# Substitutions in a nanobody against a Roadblock/LAMTOR2 domain-containing protein

The target, a Roadblock/LAMTOR2 domain-containing protein: MSSKTEMLNELLLDLSRASQGNVEASAVISKSQGLTICSHYPEGTDENLVPDEDVIAGRSTQIQEATRKVFKQLKRGPLVRMLIEGETGYVIICDAGADAILAVLTTKRANIGYMFFMMTRIAKRIEKVLS

The starting nanobody: EVQLVESGGRLVRTGGSLRLSCAASGRTISDYNLGWFRQAPGKEREVVAAILSKGGRTWHADFVKGRFTISRDNAKNTVYLQMNSLKPEDTAVYYCAAMKEGAVLISLVDYWGQGTQVTVSS

Co-folded model of the target and the binder:
């Protein structure tokens, strides 16, 4: 149903707007397929500085799966979210329902606490659209 | 606007092989991501395999990996599912599906076929 994809695109746009320009790319990804459901690249995004959606989908699913296995062995409970700090920005990954992942690439200036809050709310809305 | 018609479902013995076809009409399927889903009695419909419009990249669910292969023939406007080493657990109605973009998920499907019954006897 193409209208669900439009709803997901609106949610990613909302997240980008809420970030005050600090989201560089975001995607909703099928966990089981490792494929992009939809992605958003805000206007003015430098294509040389952000990866293609396929890279985001493949690497996000790969690292989340590995981290879940680690958390199971370290007995830290279910994985809630990942915050990965790079030299030039963050990668934030969380579930958006049973088979969806929300992945966001941000600048170093992003307000991480606010990003966590907004991503939690957006992820719940994504789950509803996909259910 | 796009009509999908599955064929090839029948009764086969455990270990047997079967090829399902899905013919599309109304529009060419070359720009669509395509998939096969199945629904066993009393169970929810689940994705079996997917093939993307770009690059021809395929994906298969773990429970069929190595046994089933999805393919497409854009010239014939048809998608296929080759099913080998069939098990009784593969018994289900198999559905062809098409969508414009994104992962091949039940909630994102734009067009469904009517389904074809596959029954695997012991």

The site centres on target strand residues Leu35, Thr36 and Ile37. From the nanobody's CDR3 loop, Ala103 forms a backbone hydrogen bond with Thr36, while Leu105 and Leu108 rest against Ile37. From CDR2, Leu52 meets target Leu35, Trp59 engages target Ser32 and Gln33, and Arg57 forms a salt bridge with target Asp54. Numbering runs sequentially along each chain, without an antibody scheme.

All structures here are computed, so every effect on binding is a prediction rather than a measurement. Each round makes substitutions in the best nanobody so far, called the parent, and only an improvement replaces it.

## Round 1

p.Arg57Leu + p.Gly102Gln + p.Leu108Pro is predicted to impair binding. No reliable pose emerges, but leucine cannot keep Arg57's salt bridge to target Asp54, and proline may fit target Ile37 less well than Leu108 does.

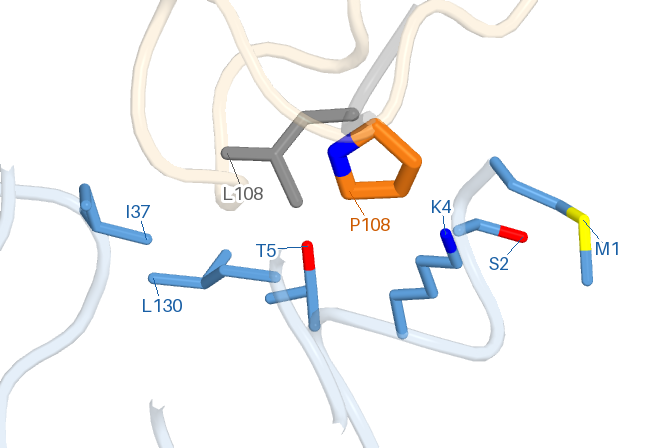
p.Leu108Pro overlaid on the parent's pose near target Lys4, Ile37 and Leu130, with the old side chain gray, the new orange and target residues blue. Only one of the repeated predictions is pictured each time, with dashes for its possible hydrogen bonds; the text counts only contacts that most of the models share.

## Round 2

With p.Arg57Tyr + p.Ala103Asn, the modelled interaction gets weaker. The new contacts are uncertain. Tyrosine lacks the charge that pairs with target Asp54, and polar asparagine may suit target Leu35 less than alanine does.

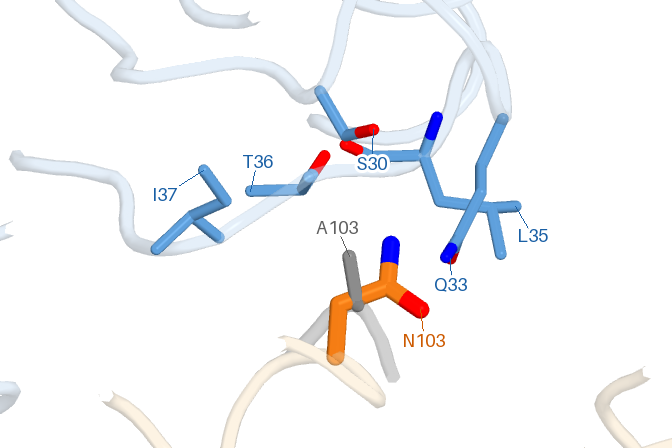
p.Ala103Asn overlaid on the parent's pose, beside target Leu35 and Thr36.

## Round 3

p.Leu34Met + p.Lys100Glu + p.Ser107Val leaves predicted binding about the same, so the parent stays. Glu100 gains a hydrogen bond to target Met1's backbone. Position 107 trades its bond to target Leu130's backbone for packing against target Lys4, while position 34 still makes no lasting contact.

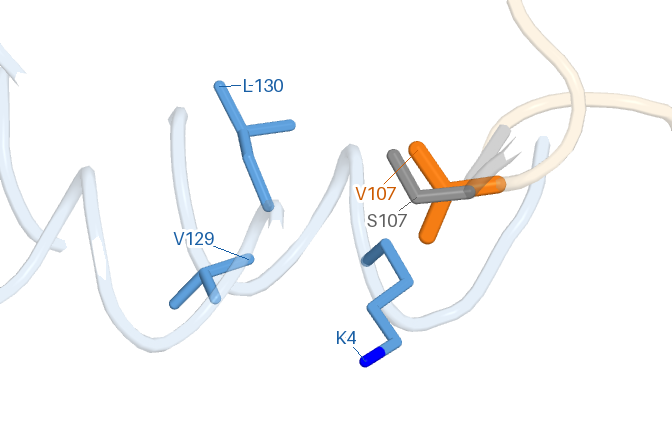
p.Ser107Val with target Lys4, Val129 and Leu130.

## Round 4

p.Leu52Lys + p.Glu101Ser is predicted to improve binding and becomes the parent. Where leucine lay against target Leu35, Lys52 forms salt bridges with target Glu53 and Asp54, a natural match for this acidic patch. Ser101, like the glutamate before it, only grazes the target, but neighbouring Gly102 gains backbone hydrogen bonds with target Thr36 and Ile37. Either substitution could contribute.

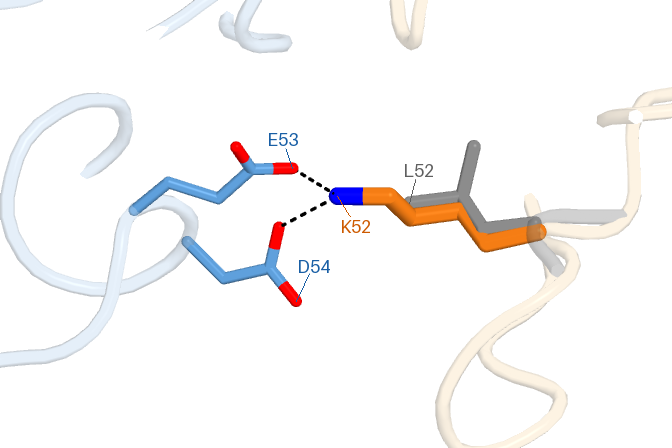
p.Leu52Lys beside target Glu53 and Asp54, with the old binder overlaid on the new pose.

## Round 5

The modelled interaction weakens with p.Lys52Met + p.Lys100Arg + p.Leu105Glu. Met52 loses the salt bridges, while Arg100 preserves packing against target Thr5. Glu105, replacing a loosely touching leucine, hydrogen-bonds to target Ser30 but approaches target Asp99, where like charges probably repel.

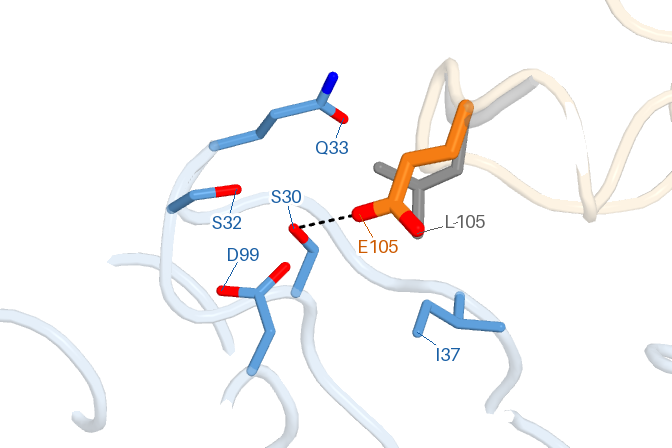
p.Leu105Glu near target Ser30 and Asp99.

## Round 6

p.Lys100Tyr + p.Gly102Leu is predicted to impair binding severely. The variant cannot be placed reliably. In the parent, Lys100 lies against target Thr5 and Gly102 pairs with the target strand, a close approach that may leave no room for leucine.

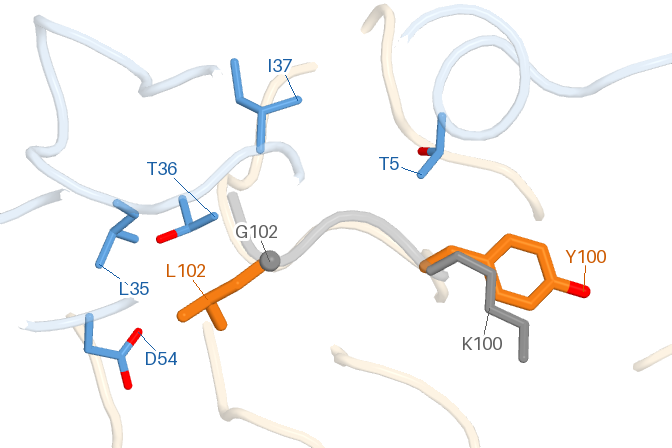
p.Lys100Tyr + p.Gly102Leu with target Thr5, Thr36 and Ile37.

## Round 7

After p.Leu34Met + p.Ser101Lys, the modelled interaction gets much weaker, with no dependable pose. Met34 appeared in the neutral third round, so suspicion falls on Lys101, which may be too long where serine brushes target Thr5 and Ile37.

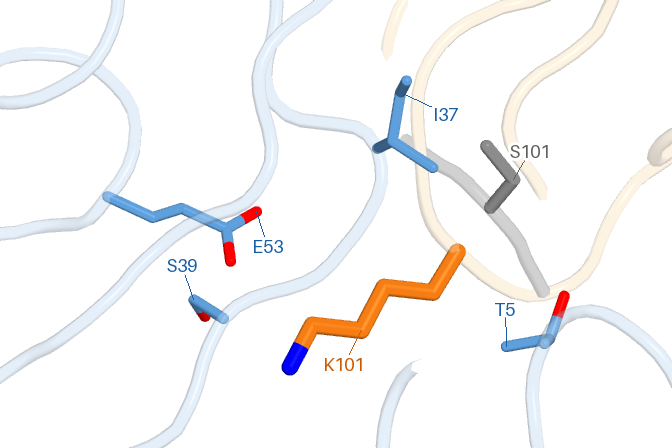
p.Ser101Lys near target Thr5 and Ile37.

## Round 8

p.Lys52Ile + p.Met99Ala + p.Ser101Lys greatly impairs predicted binding. The pose is unresolved, but isoleucine cannot form salt bridges with target Glu53 and Asp54, and the suspect Lys101 returns. Met99 has no steady contact to lose.

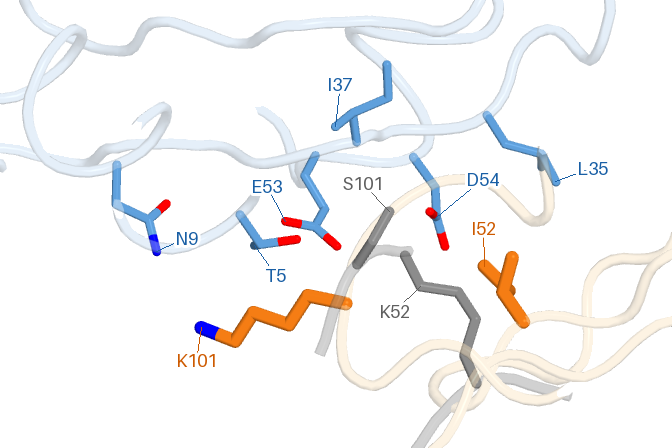
p.Lys52Ile + p.Ser101Lys with target Ile37, Glu53 and Asp54.

## Round 9

A much weaker modelled interaction follows p.Arg57His + p.Leu108Trp. Without a trustworthy pose, the reasons are tentative. Shorter, mostly neutral histidine is a poor replacement for arginine against target Asp54, and tryptophan may overfill Leu108's place beside target Lys4 and Ile37.

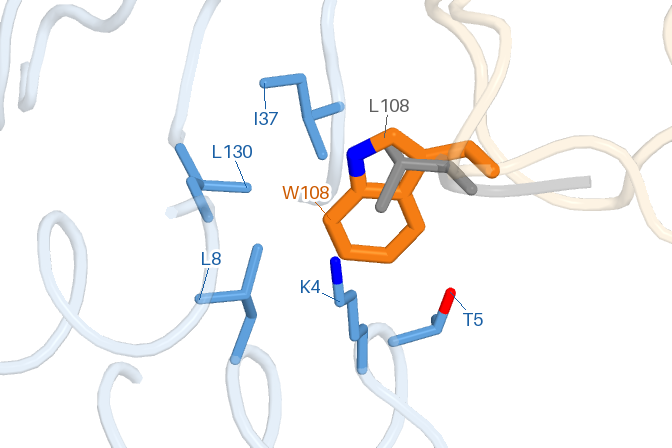
p.Leu108Trp among target Lys4, Ile37 and Leu130.

## Round 10

p.Val104Ile + p.Leu105Lys + p.Ser107Pro is predicted to impair binding. Position 104 keeps its backbone hydrogen bond to target Gln33, position 107 still skims target Lys4, and Lys105 even gains a salt bridge with target Asp99. These contacts do not explain the loss, though stripping water from lysine may cost more than the bridge repays.

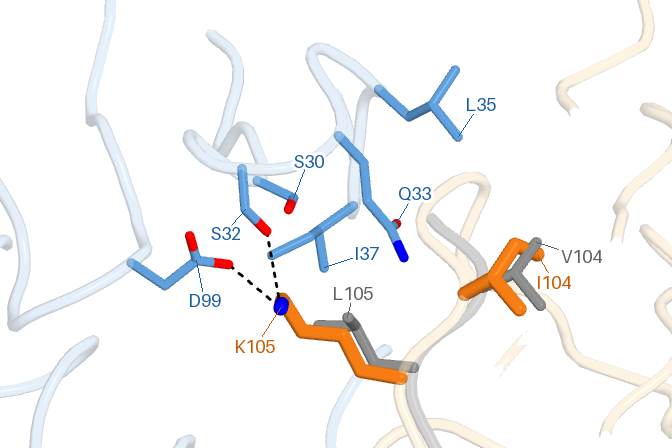
p.Val104Ile + p.Leu105Lys near target Gln33, Ile37 and Asp99.

## Round 11

With p.Met99Ala + p.Val104Ile + p.Ser107Pro, the modelled interaction gets stronger, and all three carry forward. Their own contacts hardly change, although Pro107 now also brushes target Leu130. Elsewhere, binder Trp59 shifts its packing from target Leu35 to Gln33, and binder Ser101 settles against target Ile37. Round 10 shares two of these substitutions, suggesting that Lys105 hurts, Ala99 helps, or both.

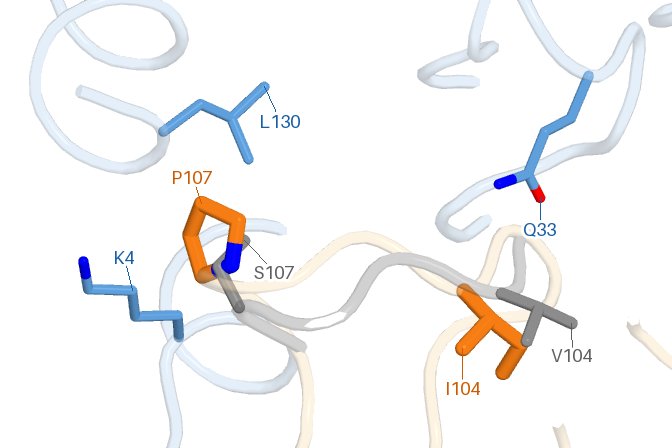
p.Val104Ile + p.Ser107Pro with target Lys4, Gln33 and Leu130.

## Round 12

p.Thr58Ile + p.Ile106Leu + p.Asp110Leu is predicted to improve binding, giving a new parent. Positions 58 and 106 make no lasting contact before or after, and position 110 still only grazes target Ser3. The contacts leave this gain unexplained.

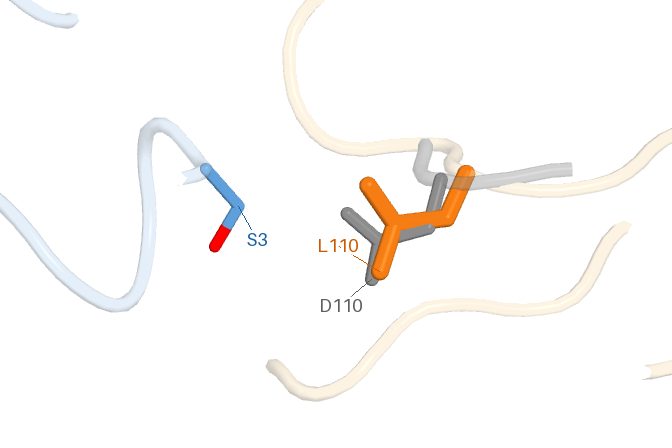
p.Asp110Leu beside target Ser3.

## Round 13

The modelled interaction gets far weaker with p.Lys100Glu + p.Ile104Val + p.Pro107Gly, and no clear pose remains. Glu100 reverses the charge beside target Thr5, while glycine may loosen a loop that proline restrains. Both Glu100 and Val104 were tolerated earlier, which points tentatively to Gly107 or the combination.

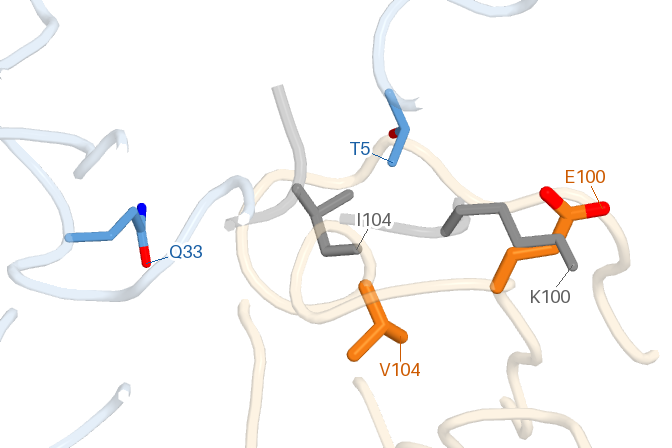
p.Lys100Glu + p.Ile104Val with target Thr5 and Gln33.

## Round 14

p.Lys52Ala + p.Ser101Asn is predicted to impair binding sharply. Ala52 gives up the salt bridges to target Glu53 and Asp54. Asn101 keeps serine's packing and adds hydrogen bonds to target Thr5 and the Ile37 backbone, yet these do not rescue the design.

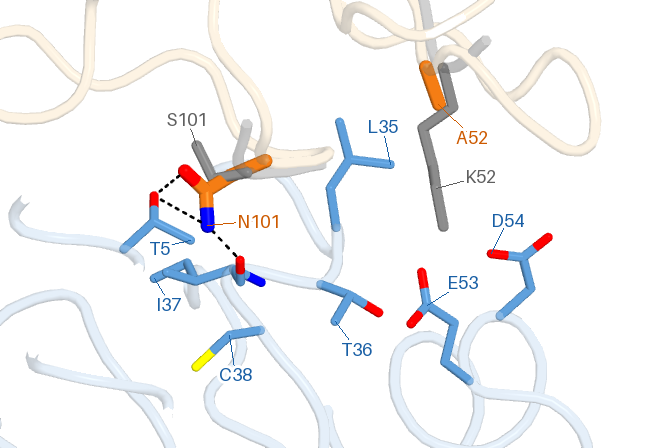
p.Lys52Ala + p.Ser101Asn with target Thr5, Ile37, Glu53 and Asp54.

## Round 15

p.Gly102Thr + p.Ala103Leu + p.Leu108Phe makes the modelled interaction much weaker. The parent's Gly102 and Ala103 bond to target Thr36's backbone, and its Leu108 nestles among target Lys4, Ile37 and Leu130. Every replacement is larger, so crowding is plausible, although the new pose is uncertain.

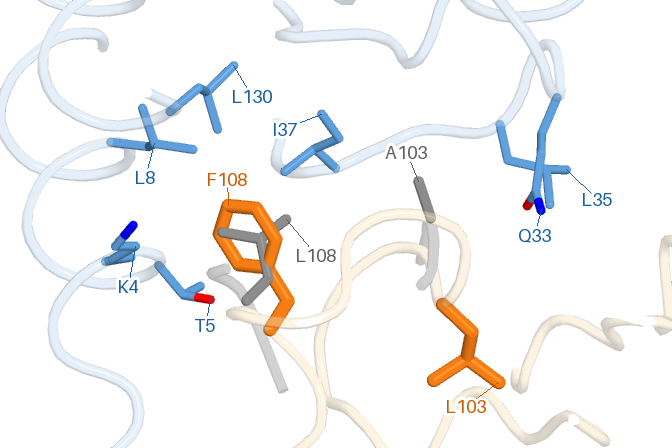
p.Ala103Leu + p.Leu108Phe near target Lys4, Leu35, Ile37 and Leu130.

## Round 16

Predicted binding is heavily impaired by p.Ala103Lys + p.Leu105Tyr. No convincing pose forms. Lysine brings length and charge where alanine fits against target Gln33 and Leu35, and tyrosine may be too bulky for leucine's place on target Ile37.

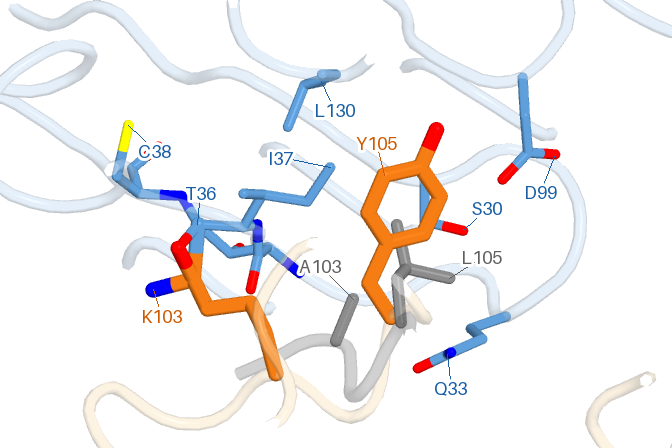
p.Ala103Lys + p.Leu105Tyr near target Gln33, Thr36 and Ile37.

## Round 17

With p.Lys52Arg + p.Ser101Asn + p.Ile104Leu, the modelled interaction gets far weaker. Arg52 retains the salt bridges, Leu104 retains the backbone bond to target Gln33, and Asn101 again adds hydrogen bonds. Binder Leu108 loses its packing against target Ile37, which may explain only part of so large a drop. Both designs containing Asn101 fare poorly, but neither isolates it.

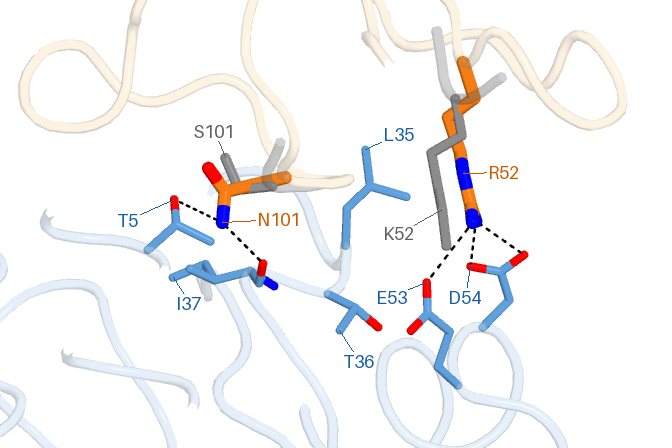
p.Lys52Arg + p.Ser101Asn with target Thr5, Ile37, Glu53 and Asp54.

## What the predictions favor

The best design comes from round 12 and is predicted to bind far better than the start. It carries p.Leu52Lys + p.Thr58Ile + p.Met99Ala + p.Glu101Ser + p.Val104Ile + p.Ile106Leu + p.Ser107Pro + p.Asp110Leu.

Its sequence: EVQLVESGGRLVRTGGSLRLSCAASGRTISDYNLGWFRQAPGKEREVVAAIKSKGGRIWHADFVKGRFTISRDNAKNTVYLQMNSLKPEDTAVYYCAAAKSGAILLPLVLYWGQGTQVTVSS

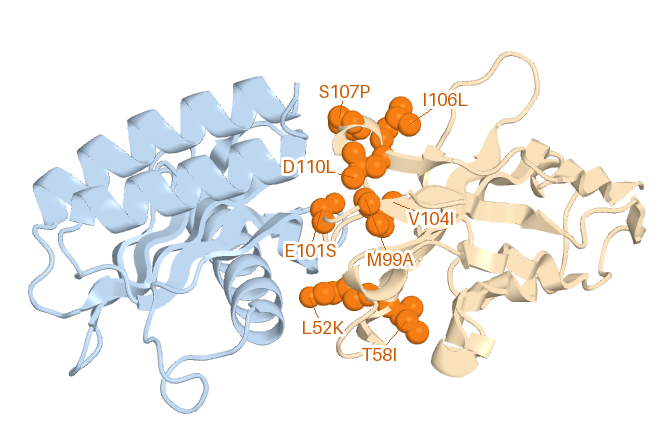
The final complex, with the target pale blue, the binder pale orange and side chains that differ from the start as orange spheres.

Because substitutions come in groups, preferences at single positions are inferences. In CDR2, the predictions favor positively charged Lys52 and Arg57 facing the target's acidic Glu53 and Asp54, with aromatic Trp59, never varied, against target Ser32 and Gln33.

In CDR3, they favor small residues along the target strand: Ser101 beside Ile37, and Gly102 and Ala103 pairing with the Thr36 backbone. Around them, binder Lys100 meets target Thr5, the backbone of binder Ile104 bonds to target Gln33, and leucines at 105 and 108 give target Ile37 a moderately sized hydrophobic cover.

The predictions argue against removing the positive charge at binder position 52 or 57, enlarging 101 to 103, placing a charge at 105, or putting aromatic rings at 105 and 108. On this target, an added hydrogen bond or salt bridge is not enough reason to disturb those positions.